A binder for this site faces a mixed chemical problem. Beta strands lie beside helices, and oily side chains sit among charged ones, so covering the surface means displacing water from groups that need very different partners. The target is the HK97-gp10 tail component of an uncultured Caudovirales phage, possibly just one domain of it. Every structure and change in binding described here comes from computer prediction, not laboratory measurement.

Target sequence: MTVDVGMEFSGLKDALAELNQIDKKLRREITKDFKAIVQPVVGRAESMLPSGAPLSGMARSWKGKSGADIMSWNDARVRKNIKAFTSGKKVREAPSGFKQNLAVFGIKWAGPQATIFDMAAKGIMGQNLVSKYGPPSRVIYKAYESASADVENQVKDLVNKVMELTGNHGRI

Starting binder, a 63-residue miniprotein: DDDEDNEAVLRRAEELLEAGGNAIIIRRPGLSVTIVPPPRAFIDKENDSVVPIFALRFTPLPQ

This is the structural model for those sequences.
């Protein structure tokens, strides 16, 4: 892989303005194709879930002090809440001190019952999940790990394709 | 839904980029793209389980 450190340039102010315009278009294009790339992983994650609540305590509805519902395990809802996501902000300060735009692409499993099943390991519930279903992450990373080589290759191809379309050329 | 403000995910991605991300050669000044090696899942600030897969970073180059 050839790296061009890009120490040459003038008009830093103009370059930042151009990056802001390109960044939005690039993120939108990559987001669309990324969702297609990871759909097999999402489907695999859905297939790994148990039918019905993993523990009896997860089947029960509970209302909070304000009357807000604590959602119980619902087979359709937990499956629906696995999805591709993006997260990003324009203009961040990197640890190096430079301002930058950052976007992150990944897979998310939303909701309290999902997070408990995927990640809990402490306390009585967490220890019961470890005993019955194994250590965390129990679903979302396992699904990704099983396809990680294929996903990474497709992401590399996607990024190279989008960079070529915007006139950015990588050299290796 | 497609573009969230998720500071926990962004901070985790920055940590991974500093630890060993790849740089892709870019014709334009101030642009690098790094594929983040995927970590195991973690819990974000909204209590969702997350696996970040890659990040795009556009960094102004020093004059």

Each round is compared with the baseline, the best design so far. Edited residues belong to the binder, and the residues they touch belong to the target.

## Round 1: positions 31 and 54

Q: Leu31, on binder strand 2, rests against Met163. Phe54, on strand 4, pairs its backbone with Phe105 and contacts Ile30, Phe34, Phe105 and Val155. What does Leu31Ser/Phe54Ile do?

A: Predicted binding is weaker, and the model finds no convincing placement. Both edits remove nonpolar surface from oily contacts, so either could be responsible. The baseline stays.

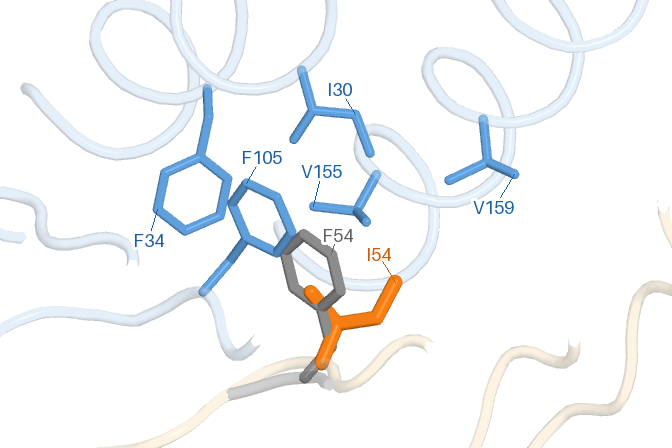
Phe54Ile near Ile30, Phe34, Phe105 and Val155, with the old side chain gray, the new one orange and target residues blue. Dashes in these pictures mark polar contacts in a single prediction; the text goes by what most predictions agree on, which may be fewer bonds.

## Round 2: position 40

Q: Arg40, in a binder loop, only grazes Tyr141. What follows from Arg40Ala?

A: Predicted binding is about the same, and the edit is not kept. Alanine grazes Tyr141 too, suggesting that arginine's length and charge add little here.

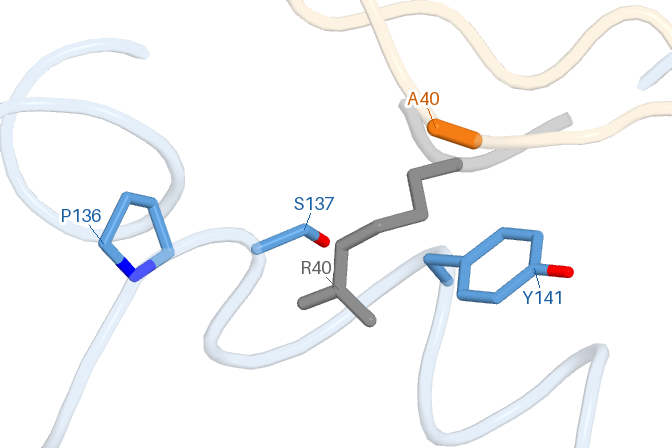
Arg40Ala near Pro136, Ser137 and Tyr141.

## Round 3: position 53

Q: Ile53, on strand 4, hydrogen-bonds to the Phe105 backbone and lies against Phe34, Gly106, Ile107 and Tyr144. How does Ile53Leu fare?

A: It is less likely to bind, by the model, and is dropped. No reliable pose emerges. Leucine is equally oily, but isoleucine branches nearer the backbone, which may better suit a strand and this space.

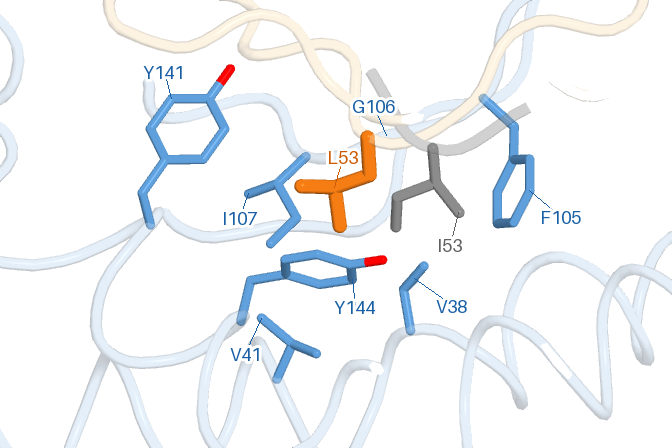
Ile53Leu near Phe105, Gly106, Ile107 and Tyr144.

## Round 4: positions 40 and 54

Q: With Arg40 skimming Tyr141 and Phe54 among Ile30, Phe34, Phe105 and Val155, what comes of Arg40Asp/Phe54Ala?

A: The modelled interaction gets weaker, with no dependable pose, so the baseline holds. Losing the ring is the likelier cause, since Arg40 was dispensable, although aspartate's negative charge is not tested alone.

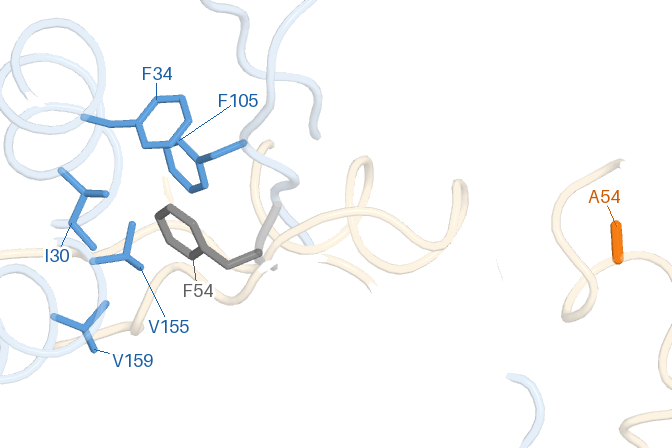
Phe54Ala laid onto the earlier pose, near Ile30, Phe34, Phe105 and Val155.

## Round 5: position 54

Q: Phe54 still occupies that nonpolar patch around Phe105. What about Phe54Arg alone?

A: Predicted binding is much weaker, and the edit is discarded. The model cannot settle on a pose. Arginine is large, but a flexible, charged chain is probably a poor substitute for a flat ring among oily neighbors.

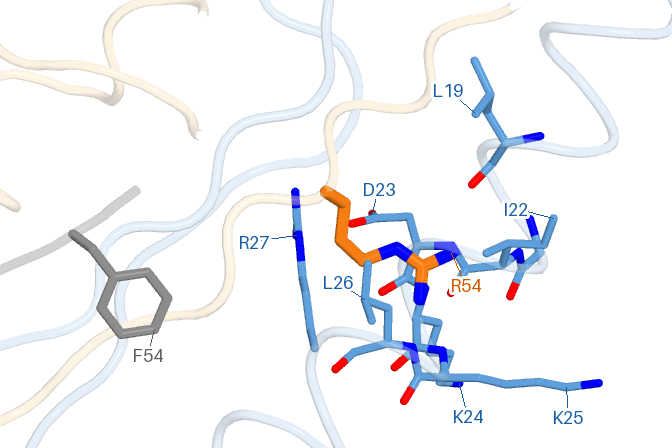
Phe54Arg laid onto the earlier pose, near Ile22, Asp23, Leu26 and Arg27.

## Round 6: position 4

Q: Glu4, in the binder's opening loop, forms a salt bridge with Lys108 and hydrogen-bonds through its backbone to Thr86, Ser87 and Gly88. What does Glu4Gln change?

A: The modelled interaction holds steady, and the baseline stays. Of those contacts, glutamine keeps only the Gly88 backbone bond. The salt bridge seems to be worth little, perhaps because water competes for both charges.

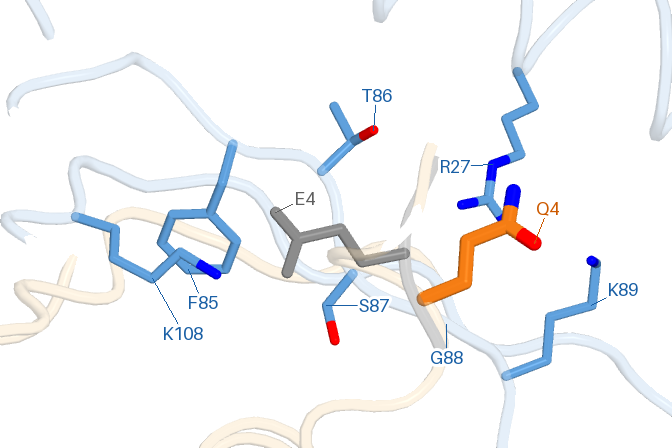
Glu4Gln near Thr86, Ser87, Gly88 and Lys108.

## Round 7: position 17

Q: Leu17, on the binder's helix, just brushes Leu102. How does Leu17Ile compare?

A: It is about as likely to bind, by the model, and is not adopted. Isoleucine brushes Leu102 as well, and so light a contact probably cannot distinguish the two shapes.

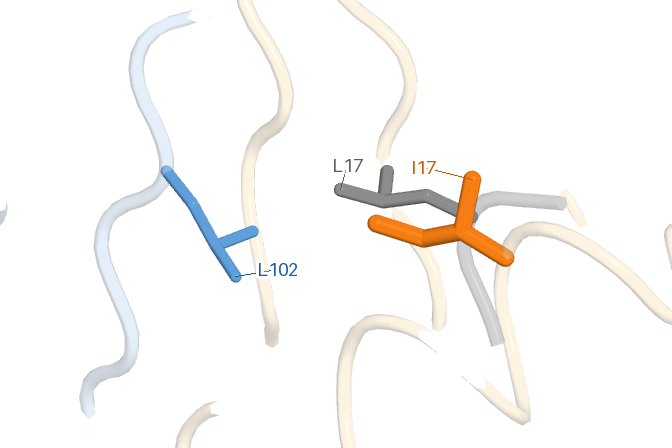
Leu17Ile near Leu102.

## Round 8: position 58

Q: Phe58, on strand 4, lies against Asp23 and Leu26 and pairs its backbone with Asn101. What happens with Phe58Gln?

A: The modelled interaction gets much weaker, and phenylalanine stays. No trustworthy pose remains. Glutamine can make the same backbone bonds, so the loss probably reflects the missing nonpolar ring.

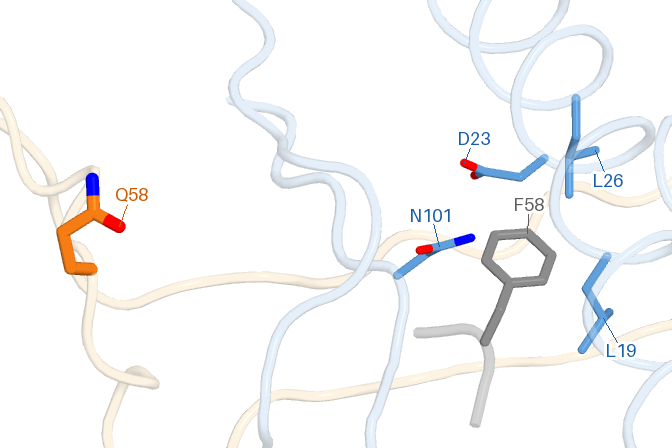
Phe58Gln laid onto the earlier pose, near Leu19, Asp23, Leu26 and Asn101.

## Round 9: position 62

Q: Pro62, in the binder's tail, makes only glancing contact with Met7. What is the effect of Pro62Arg?

A: Predicted binding is stronger, and this becomes the baseline. Arginine merely grazes Glu8, which does not explain the gain. The pose shifts, however: binder Ile24 meets Lys156, Ile35 meets Val159, and the Pro39 backbone bonds to Tyr141, while some contacts with Thr115 and Lys108 disappear. Strand 4 residues now have some different neighbors.

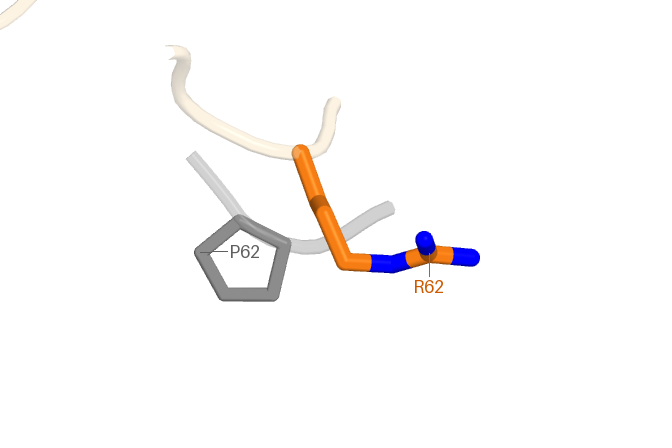
Pro62Arg with the old binder laid onto the new pose, and no target residue close enough to draw.

## Round 10: positions 52 and 56

Q: On strand 4, Pro52 pairs with the Ile107 backbone and touches Ile107 and Ile140. Leu56 pairs with Ala103 and touches Ala103 and Phe105. What does Pro52Leu/Leu56Val do?

A: The design is far more likely to bind, by the model, and both edits enter the baseline. Leu52 keeps the pairing and reaches Ile140, Tyr141 and Tyr144, while Val56 retains its predecessor's contacts. Leucine offers more oily surface and a backbone NH that proline lacks, and valine favors strands. Either or both may contribute.

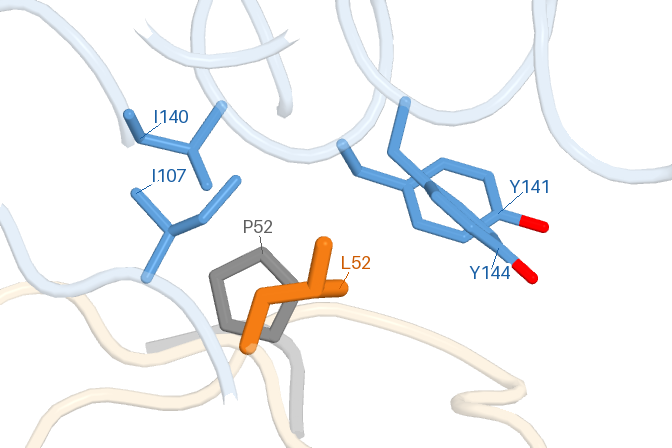
Pro52Leu near Ile107, Ile140, Tyr141 and Tyr144.

## Round 11: positions 28 and 60

Q: Arg28, on strand 1, hydrogen-bonds to Asn160 and leans on Met163. Pro60, at the end of strand 4, touches Glu8. How does Arg28Pro/Pro60Ala fare?

A: Predicted binding is essentially unchanged, and neither edit is kept. Pro28 retains Met163 but loses Asn160, while Ala60 gains a backbone bond with Lys99. These changes may offset each other, or both may be minor.

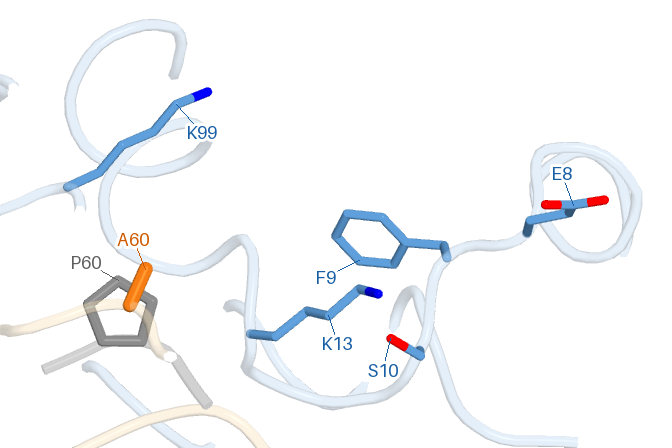
Pro60Ala near Glu8, Phe9 and Lys99.

## Round 12: positions 17 and 50

Q: Leu17 brushes Leu102. Val50, on strand 4, pairs with Trp109 and nestles against Thr115, Asp118, Met119 and Ile140. What follows from Leu17Tyr/Val50Glu?

A: Predicted binding is far weaker, so the baseline stands. Tyr17 only skims Gln100. Glu50 keeps the backbone pairing but brings a negative charge close to Asp118, beside oily Met119 and Ile140. Repulsion and the cost of shedding water are plausible causes, though the edits are not separated.

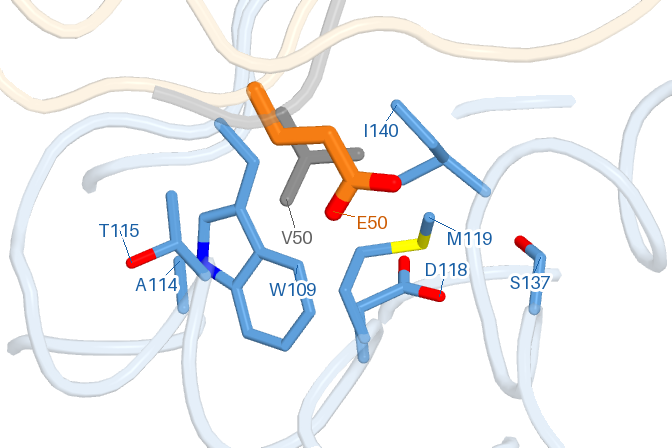
Val50Glu near Trp109, Thr115, Asp118, Met119 and Ile140.

## Round 13: position 60

Q: Pro60 rests against Glu8. What does Pro60Leu bring?

A: The modelled interaction is about as strong as before, and proline stays. Leucine reaches Ala15 and Leu19 and bonds to the Lys99 backbone. Since neither this edit nor the pair containing alanine changes the outcome, the position appears tolerant.

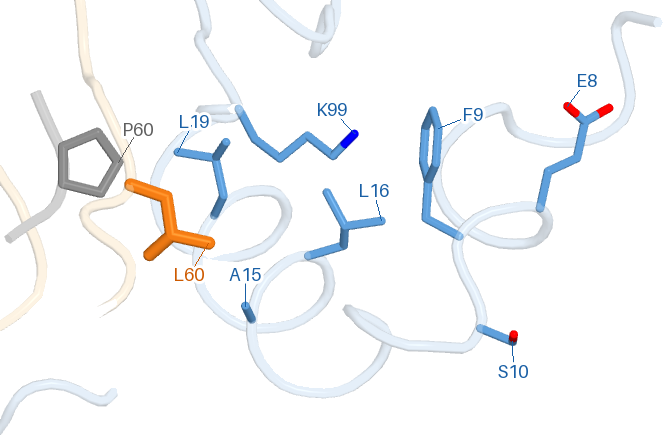
Pro60Leu near Glu8, Ala15, Leu19 and Lys99.

## Round 14: position 52

Q: Leu52 pairs with Ile107 and sits against Ile140, Tyr141 and Tyr144. How does Leu52Phe compare?

A: The model finds it about equally likely to bind, and leucine is retained. The ring keeps those contacts and also presses on Ile107. The pocket apparently accepts either large nonpolar side chain.

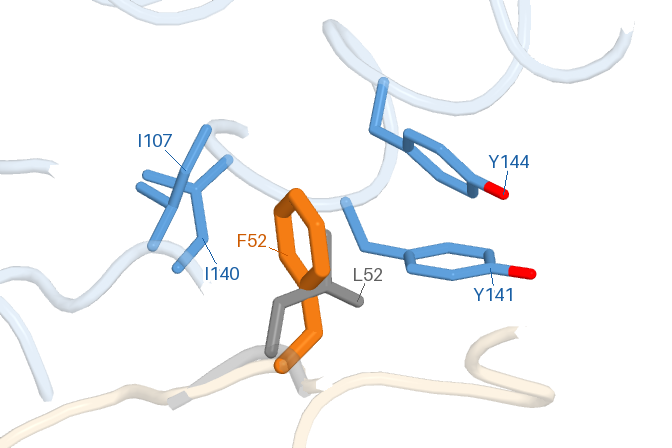
Leu52Phe near Ile107, Ile140, Tyr141 and Tyr144.

## Round 15: positions 3 and 22

Q: Both positions lie in binder loops, where Asp3 hydrogen-bonds to Thr86 and Asn22 has no consistent target contact. What comes of Asp3Thr/Asn22Arg?

A: The modelled interaction gets stronger, and both edits join the baseline. Thr3 lies against Arg27, and Arg22 forms a salt bridge with Glu152. Arginine's reach toward an opposite charge is a reasonable explanation, but its share cannot be separated from threonine's.

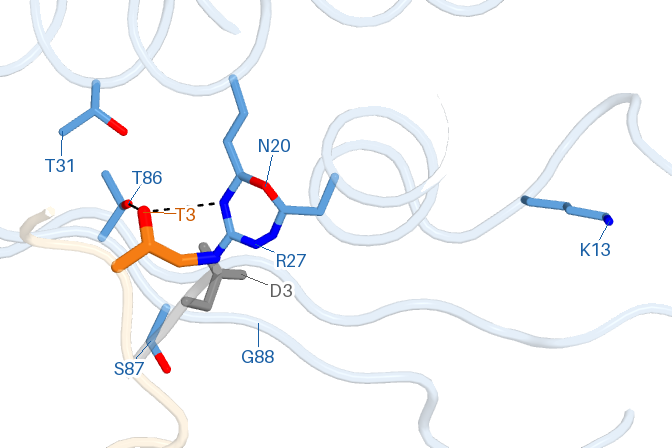
Asp3Thr near Arg27, Thr31 and Thr86.

## Round 16: positions 54 and 59

Q: Phe54 still pairs with Phe105, but its ring now contacts Tyr144, Val151, Glu152 and Val155. Thr59, farther along strand 4, touches Gln100. What does Phe54Ala/Thr59Ser do?

A: The design is much less likely to bind, by the model, and is set aside. Ala54 keeps only the backbone pairing, and Ser59 scarcely reaches Gln100. The vacated ring pocket probably matters most, though serine may add to the loss.

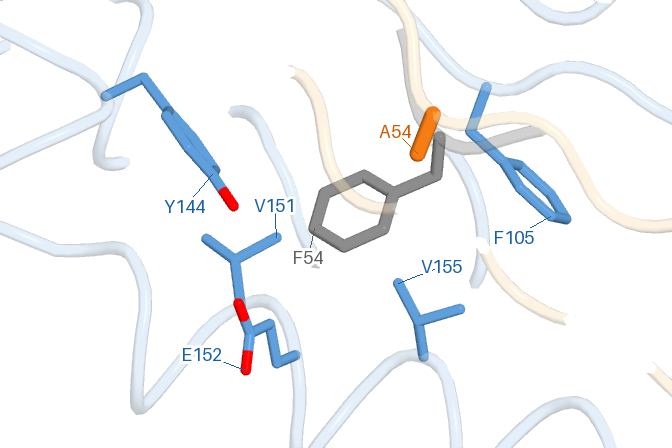
Phe54Ala near Phe105, Tyr144, Val151, Glu152 and Val155.

## Round 17: positions 7 and 54

Q: Glu7, on the binder's helix, has no lasting target contact, while Phe54 sits against Tyr144, Val151, Glu152 and Val155. What happens with Glu7Gln/Phe54Gly?

A: Predicted binding is much weaker, and the baseline stays. Gln7 likewise has no steady partner. Gly54 keeps only the Phe105 backbone pairing, the pose shifts, and binder Val56 loses side-chain contact with Ala103 and Val159. Although not isolated, glycine is the likelier cause, as it empties the pocket and loosens the strand.

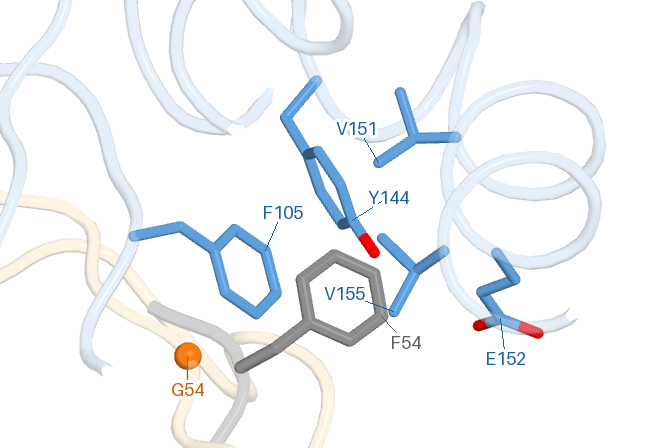
Phe54Gly near Phe105, Tyr144, Val151, Glu152 and Val155.

## What the predictions favor

The best design is the baseline from round 15, carrying Asp3Thr/Asn22Arg/Pro52Leu/Leu56Val/Pro62Arg. Its predicted binding is much stronger than the starting binder's, and its interface is modelled with confidence.

Final binder: DDTEDNEAVLRRAEELLEAGGRAIIIRRPGLSVTIVPPPRAFIDKENDSVVLIFAVRFTPLRQ

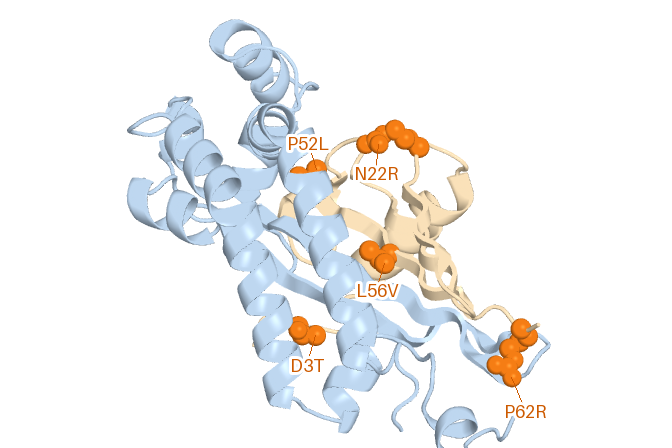
The final complex, with the target pale blue, the binder pale orange and side chains that differ from the start as orange spheres.

The predictions favor a binder strand that extends the target's sheet, with binder positions 50, 52, 54, 56 and 58 pairing with target Trp109, Ile107, Phe105, Ala103 and Asn101. Their side chains should be nonpolar: valine at 50 beside Met119 and Ile140, leucine or phenylalanine at 52 against Tyr141 and Tyr144, phenylalanine at 54 by Val151 and Val155, valine at 56, and phenylalanine at 58 against Val159, Val162 and Met163. Backbone pairing alone appears insufficient.

Around this core, the best model places oily binder residues on target Leu102, Val104 and Met163, and binder Arg22 opposite target Glu152. Binder positions 4, 40 and 60 seem more forgiving. The predictions argue against replacing the ring at 54, putting an acid near target Asp118 and, judging from the starting pose, using glutamine at 58 or leucine at 53.